# Fitting a minibinder to a DUF7768 domain

A tyrosine on one helix of the target, a DUF7768 domain-containing protein from Bacillota, lay beside the opening strand of a 64-residue minibinder. That strand paired with the target's own strands, while two binder helices rested on the adjoining surface. Every structure and binding outcome here was predicted, and none came from measurement.

Target sequence: MCSPYAGDVEANTARARRYCRYVTNQGGIPLAPHLYLPQFLDEKTERDLALFMDIALLSKCAELWVFGDAISDGMQKEIEYARRKRKPVRYIEEV

Starting binder: SPFLLMAMKIDPADLPGDASKEQKEEIARRFSRWVGENALDVASMSDDEIRRALRKIIREVLSQ

This is the structural model for those sequences.
Amino acid sequence: MCSPYAGDVEANTARARRYCRYVTNQGGIPLAPHLYLPQFLDEKTERDLALFMDIALLSKCAELWVFGDAISDGMQKEIEYARRKRKPVRYIEEV
Amino acid sequence: SPFLLMAMKIDPADLPGDASKEQKEEIARRFSRWVGENALDVASMSDDEIRRALRKIIREVLSQ
């Protein structure tokens, strides 16, 4: 599992590894589509497709973890989907 | 920066309880790679199709 942003690779990698370890310890598989989708999608010009794929993947997952306090419109739609489907949503602070 | 992590739960029947930590990590790595390489297809797959792909990966890792 890798950090999604080249400019923040080191810091995001350490955070991503801690949270991926948590999911793995619970017997699950952590997925970070925002790490994978930019390898073949331009999120600026293909936002609707990226959101569709995020929701499709989230529908197969048990829970959603939200890091940071700046939540985009796309992230809000994913959170609303998770709540509607009664999937746990966890908010993780950077303390 | 904001970041979302999704968690897929593995059915205990698909992963024996005695799989090592290293085997579990390898399964997760291979499955995540498979999702990334096939994301458009995965987005439209049924739960059963995705589960079959995960089972194949589990069997491959456990046979090593």

Each step made substitutions in the best binder so far, called the parent.

## Leucine 5 to proline, arginine 33 to asparagine, leucine 40 to methionine

Predicted binding seemed weaker for this variant than for the parent, and no reliable pose emerged. Binder Leu5 had packed against target Tyr19, Cys20, Ala32 and Phe67 and formed a backbone hydrogen bond with target Trp65. Proline lacks an amide hydrogen and may have disrupted that pairing, although the other substitutions could have contributed.

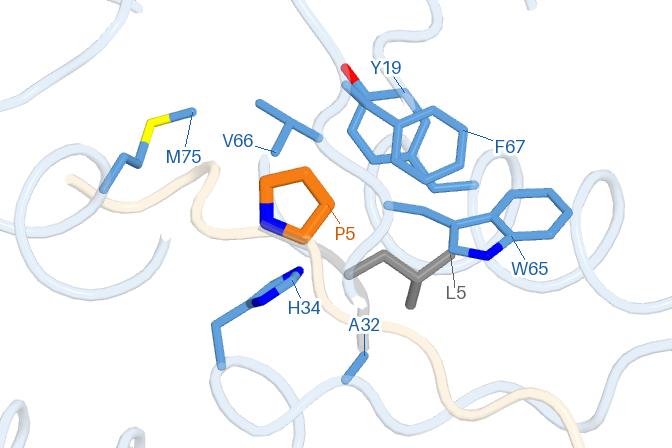
Leucine 5 to proline with target Tyr19 and Trp65 (old side chain gray, new orange, target blue). The close-ups each come from a single predicted structure, whose polar contacts are dashed; the text follows the consensus of the predictions, so the two can differ.

## Proline 2 to alanine, lysine 24 to arginine

In silico, affinity improved over the parent, and both substitutions were kept. Binder Pro2 had rested on target Ala70 and Met75. Alanine instead bonded backbone to backbone with target Ala70 and touched Ile71, plausibly helped by its free amide. Neither residue at binder position 24 made a steady contact.

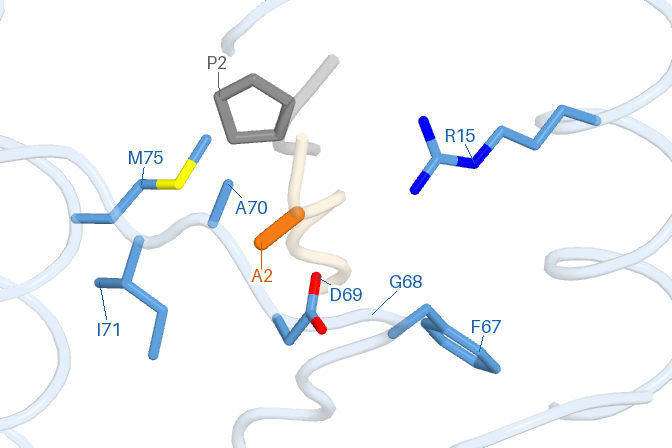
Proline 2 to alanine with target Ala70 and Ile71.

## Phenylalanine 3 to valine, leucine 5 to phenylalanine

Once these substitutions were introduced, the modelled interaction weakened. Binder position 3 kept target Tyr19 but lost Ala16, Ala32 and Leu35, while the new ring at position 5 added target Ala16, Val23 and Pro30. Shifting bulk along the strand was apparently a poor exchange.

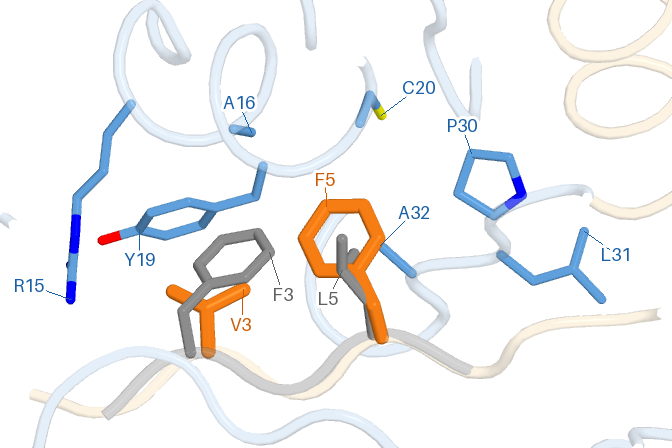
Phenylalanine 3 to valine and leucine 5 to phenylalanine with target Ala16 and Tyr19.

## Serine 32 to proline, leucine 54 to valine

The computed verdict was a severely impaired binder that could not be placed with confidence. Binder Ser32 had hydrogen-bonded to the backbone of target Pro30, and binder Leu54 had touched target Ile29. Proline may have distorted the first helix, and valine may have loosened packing.

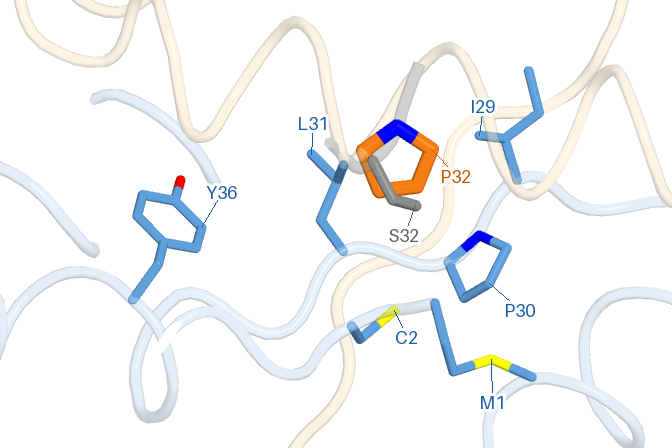
Serine 32 to proline with target Pro30 and Tyr36.

## Leucine 5 to tryptophan

Against the parent, the Trp5 variant was predicted to bind far worse, with no dependable pose. This lone substitution suggested that the space among target Tyr19, Cys20, Ala32 and Phe67 accommodated leucine but not a bulky indole.

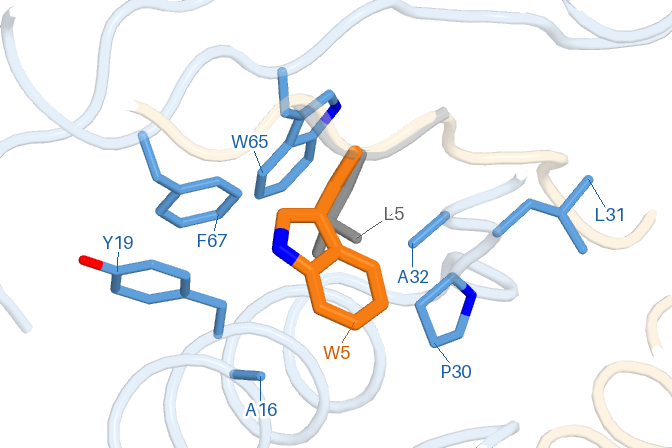
Leucine 5 to tryptophan with target Tyr19, Ala32 and Phe67.

## Alanine 39 to leucine

The Leu39 variant showed essentially unchanged predicted binding and was not kept. Leucine reached beyond target Phe40 to Leu37, Met53 and Leu57. However, binder Ala43 lost the latter two contacts and binder Asp47 lost its salt bridge to target Lys60, perhaps cancelling the gain.

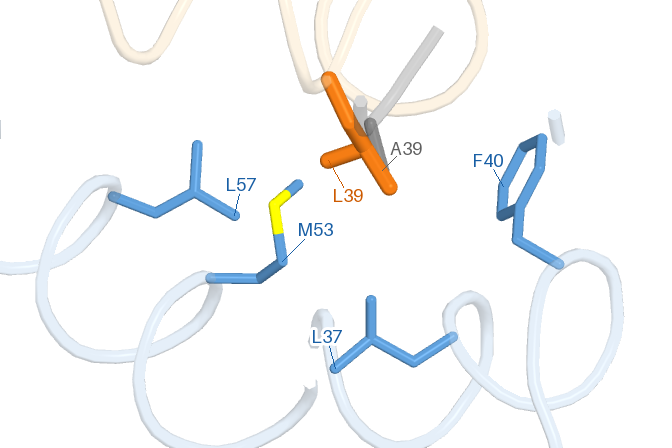
Alanine 39 to leucine with target Phe40, Met53 and Leu57.

## Alanine 2 to glutamine

Modelled binding strength seemed lower with Gln2 than in the parent. Glutamine packed against target Ala70, Ile71 and Met75, but a side-chain hydrogen bond to Ala70 replaced the backbone pairing. The more flexible link may have been a poorer anchor.

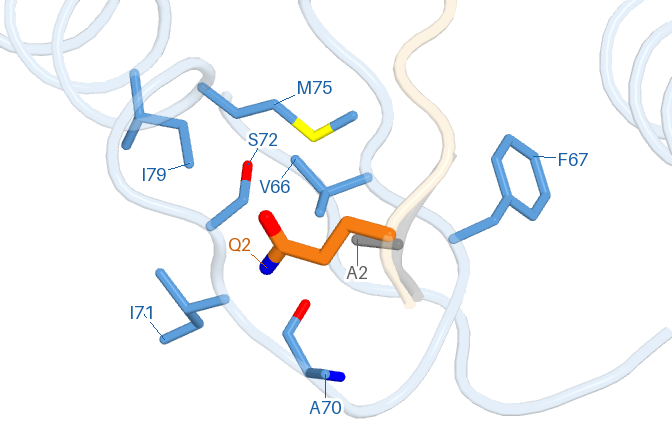
Alanine 2 to glutamine with target Ala70, Ile71 and Met75.

## Phenylalanine 3 to arginine, leucine 5 to arginine

Computed affinity declined steeply relative to the parent, leaving no credible pose. Both original side chains had occupied the largely nonpolar surface around target Tyr19 and Ala32, where burying two positive charges was probably costly.

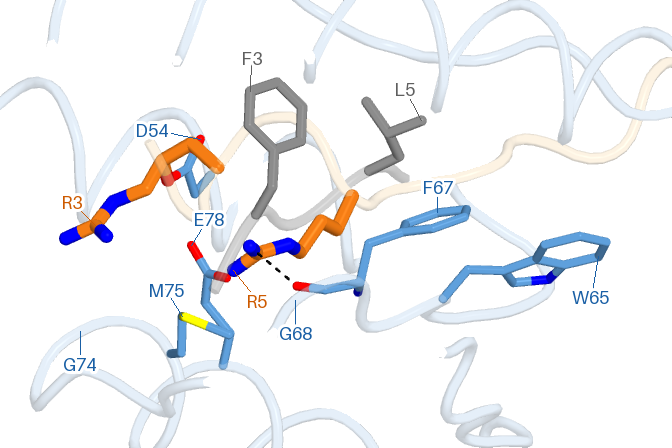
Phenylalanine 3 and leucine 5 to arginine with target Trp65 and Phe67.

## Alanine 2 to glutamate

With Glu2 introduced, the predicted interaction weakened. Glutamate touched target Ala70 and Met75 but lacked alanine's backbone pairing. Proline and glutamine had lacked it too, which suggested that this bond explained the preference for alanine.

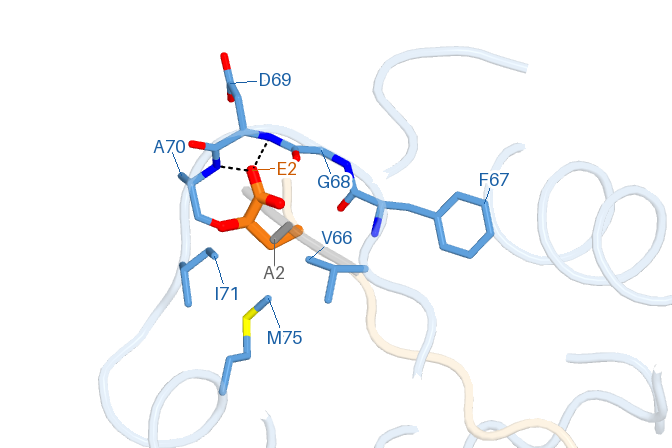
Alanine 2 to glutamate with target Ala70 and Met75.

## Alanine 7 to valine, lysine 21 to glutamine

The prediction for this pair was an improved binder, which became the parent. Valine, well suited to strands, retained the backbone bonds to target Ala62 and Glu63 and added packing against target Val23, Glu63 and Trp65. Binder Gln21 hydrogen-bonded to target Asn25, whereas lysine had held no steady contact. Either gain might have outweighed the lost salt bridge to target Lys60.

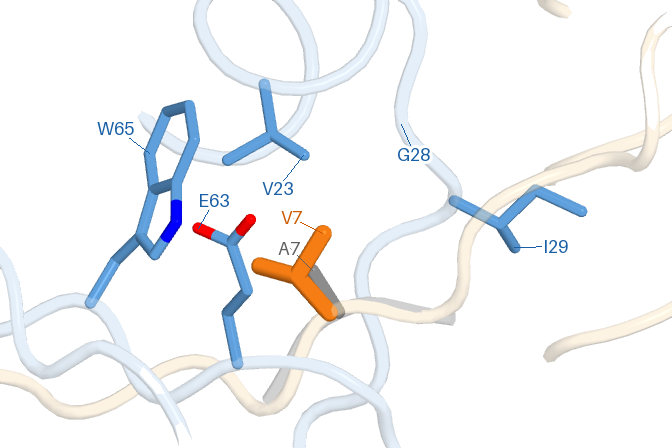
Alanine 7 to valine with target Val23, Glu63 and Trp65.

## Serine 32 to glutamine

Compared with the parent, the Gln32 variant was predicted to bind better and was carried forward. Serine had by then only grazed the target. Glutamine hydrogen-bonded to the backbones of target Met1 and Pro30 and packed against Cys2, its extra length apparently closing a gap.

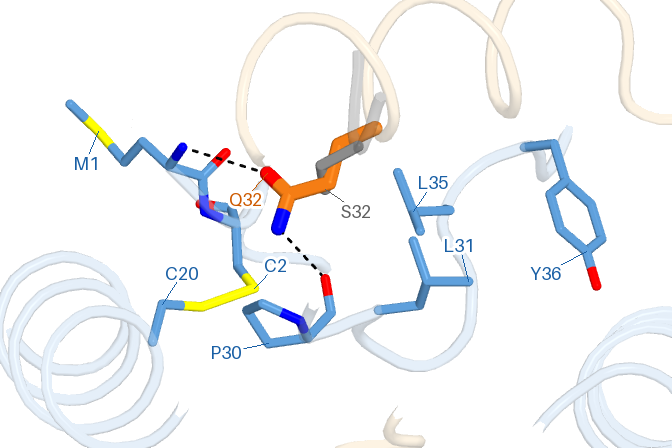
Serine 32 to glutamine with target Met1, Cys2 and Pro30.

## Phenylalanine 31 to glutamate, alanine 43 to proline

This variant showed far poorer predicted binding and no trustworthy pose. Binder Phe31 had covered target Ile29 and Leu31, while binder Ala43 had made only glancing contact. A charge against those hydrocarbons, a proline within the helix, or both could have been responsible.

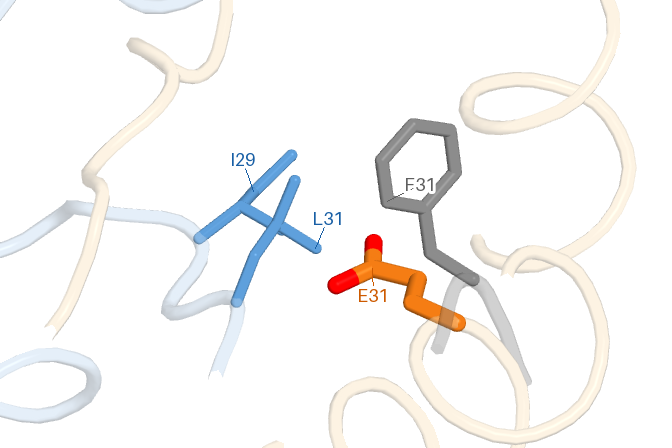
Phenylalanine 31 to glutamate with target Ile29 and Leu31.

## Isoleucine 10 to proline, alanine 39 to leucine, valine 42 to isoleucine

Predicted binding appeared stronger than the parent's, and all three substitutions were retained. Binder Pro10 preserved the contact with target Ile29. Position 39 exchanged target Tyr36 for Phe40, Met53 and Leu57, and binder Ile42 packed against target Leu57, which valine had only brushed. Fuller coverage of this hydrophobic patch may have helped, although Leu39 alone had earlier brought no gain.

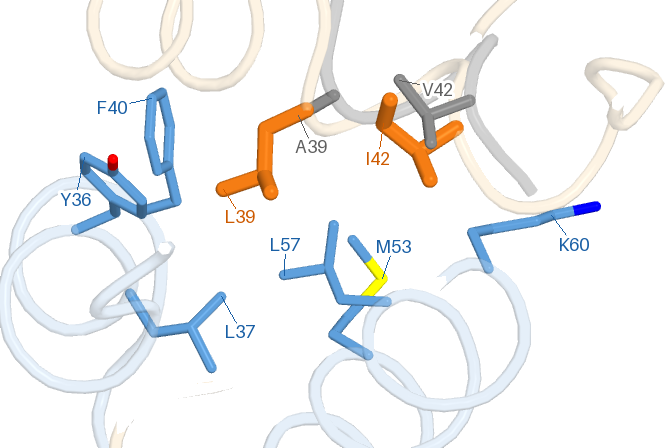
Alanine 39 to leucine and valine 42 to isoleucine with target Phe40, Met53 and Leu57.

## Arginine 24 to lysine

In silico, the Lys24 variant's affinity was on par with the parent's, so arginine stayed. Both long, basic side chains lay against target Thr24 and seemed interchangeable.

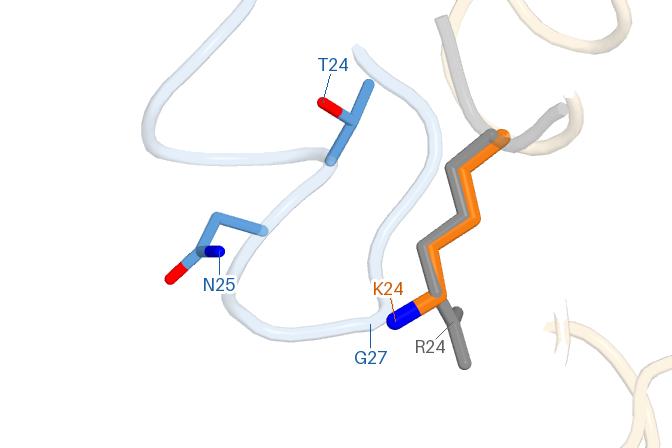
Arginine 24 to lysine with target Thr24.

## Phenylalanine 31 to leucine, leucine 39 to alanine

After these substitutions, the modelled interaction persisted at about the same strength, and the parent stood. Binder position 31 kept target Leu31 but lost Ile29, and alanine gave up most of the packing at position 39. New contacts, including binder Val35 against target Leu57, may have compensated.

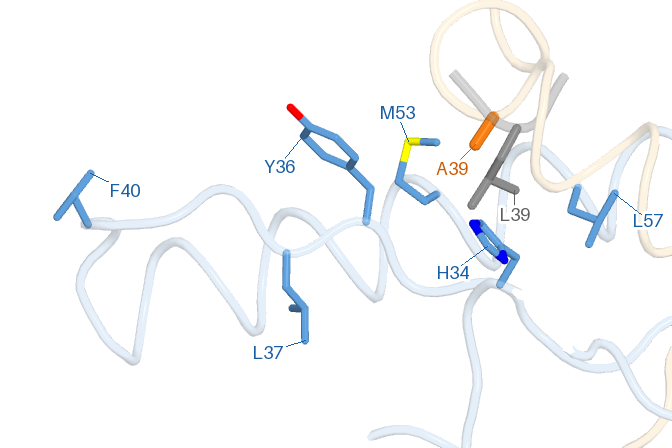
Leucine 39 to alanine with target Phe40, Met53 and Leu57.

## Phenylalanine 3 to arginine, proline 10 to isoleucine

The computed verdict was a greatly impaired binder. Arginine kept target Tyr19 and the backbone bond to Phe67, but traded packing against target Ala16 for a hydrogen bond to Asn12. Binder position 10 still touched target Ile29. These modest changes hardly explained so large a loss, though repulsion from nearby target Arg15 was a possibility.

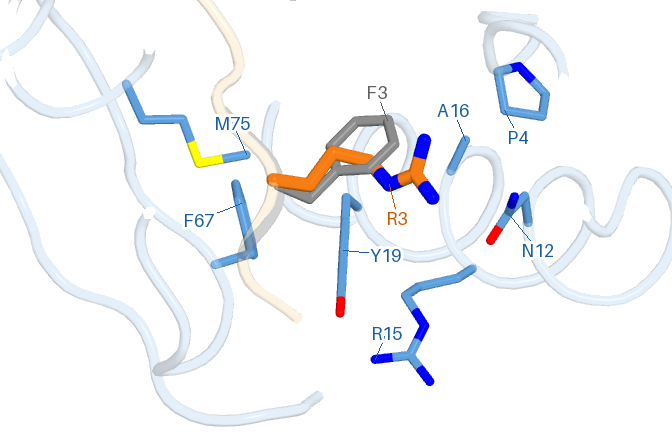
Phenylalanine 3 to arginine with target Asn12, Arg15 and Tyr19.

## Phenylalanine 3 to glutamate, valine 7 to isoleucine, leucine 40 to proline

Set against the parent, this variant was predicted to be equivalent and was not adopted. Binder Glu3 lost target Ala16 but kept Tyr19 and formed a salt bridge with target Arg15, which may have made up for the missing ring. Binder Ile7 retained most of valine's contacts, and position 40 had scarcely engaged the target to begin with.

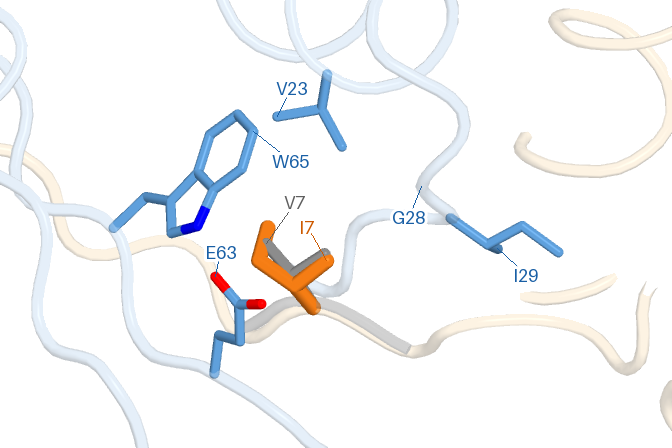
Valine 7 to isoleucine with target Val23, Glu63 and Trp65.

## Leucine 5 to aspartate, phenylalanine 31 to valine, methionine 45 to isoleucine

The variant showed poorer predicted binding. Binder Asp5 kept its strand pairing but left target Tyr19, Cys20 and Ala32 for Val23 and Pro30, probably unfavorable surroundings for a carboxylate. Binder Val31 also lost target Ile29, while position 45 retained its backbone bond to target Lys60.

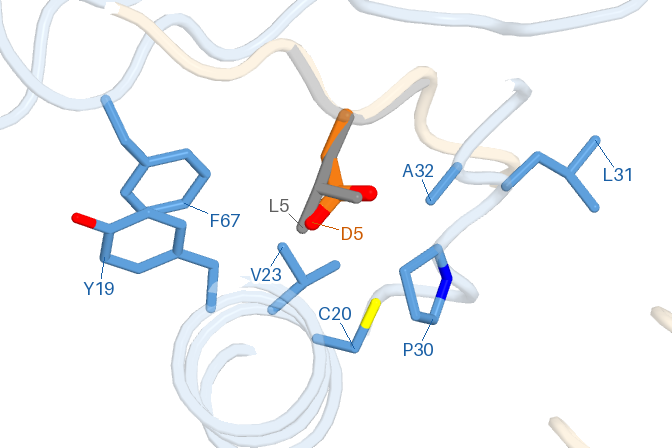
Leucine 5 to aspartate with target Tyr19, Val23 and Phe67.

## What the target asked of a binder

The best design came from the step that introduced Pro10, Leu39 and Ile42, and it also carried Ala2, Val7, Gln21, Arg24 and Gln32. It was predicted to bind far better than the starting design, through a confidently modelled interface.

Final binder: SAFLLMVMKPDPADLPGDASQEQREEIARRFQRWVGENLLDIASMSDDEIRRALRKIIREVLSQ

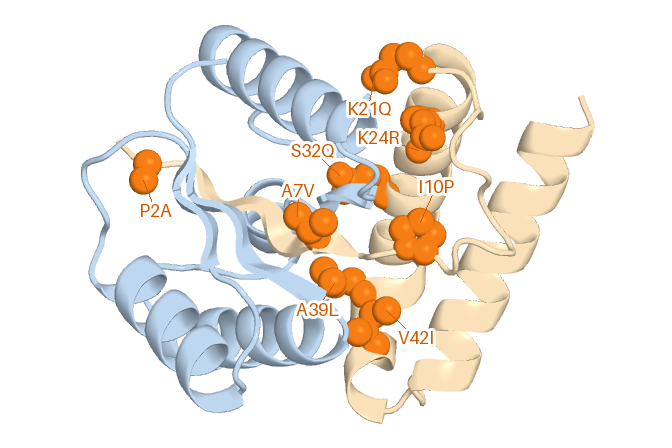
The final complex, with the target pale blue, the binder pale orange and substituted side chains as orange spheres.

The predictions favored a binder strand paired with the target's backbone and bearing well-fitted nonpolar side chains. That meant alanine just ahead of it at position 2, leucine at 5 and a branched residue at 7, alongside the unvaried Leu4 and Met6. Position 3 suited phenylalanine and, in one combination, tolerated glutamate. Along the first helix, the favored design used glutamines at 21 and 32 for hydrogen bonds and hydrophobic residues at 31, 39 and 42 for packing, though only Gln32 showed a benefit in isolation.

The predictions disfavored tryptophan at 5 and long polar side chains at 2. Less certainly, because these came with other substitutions, they argued against arginine at 3, charge at 5 or 31, and proline at 5, 32 or 43.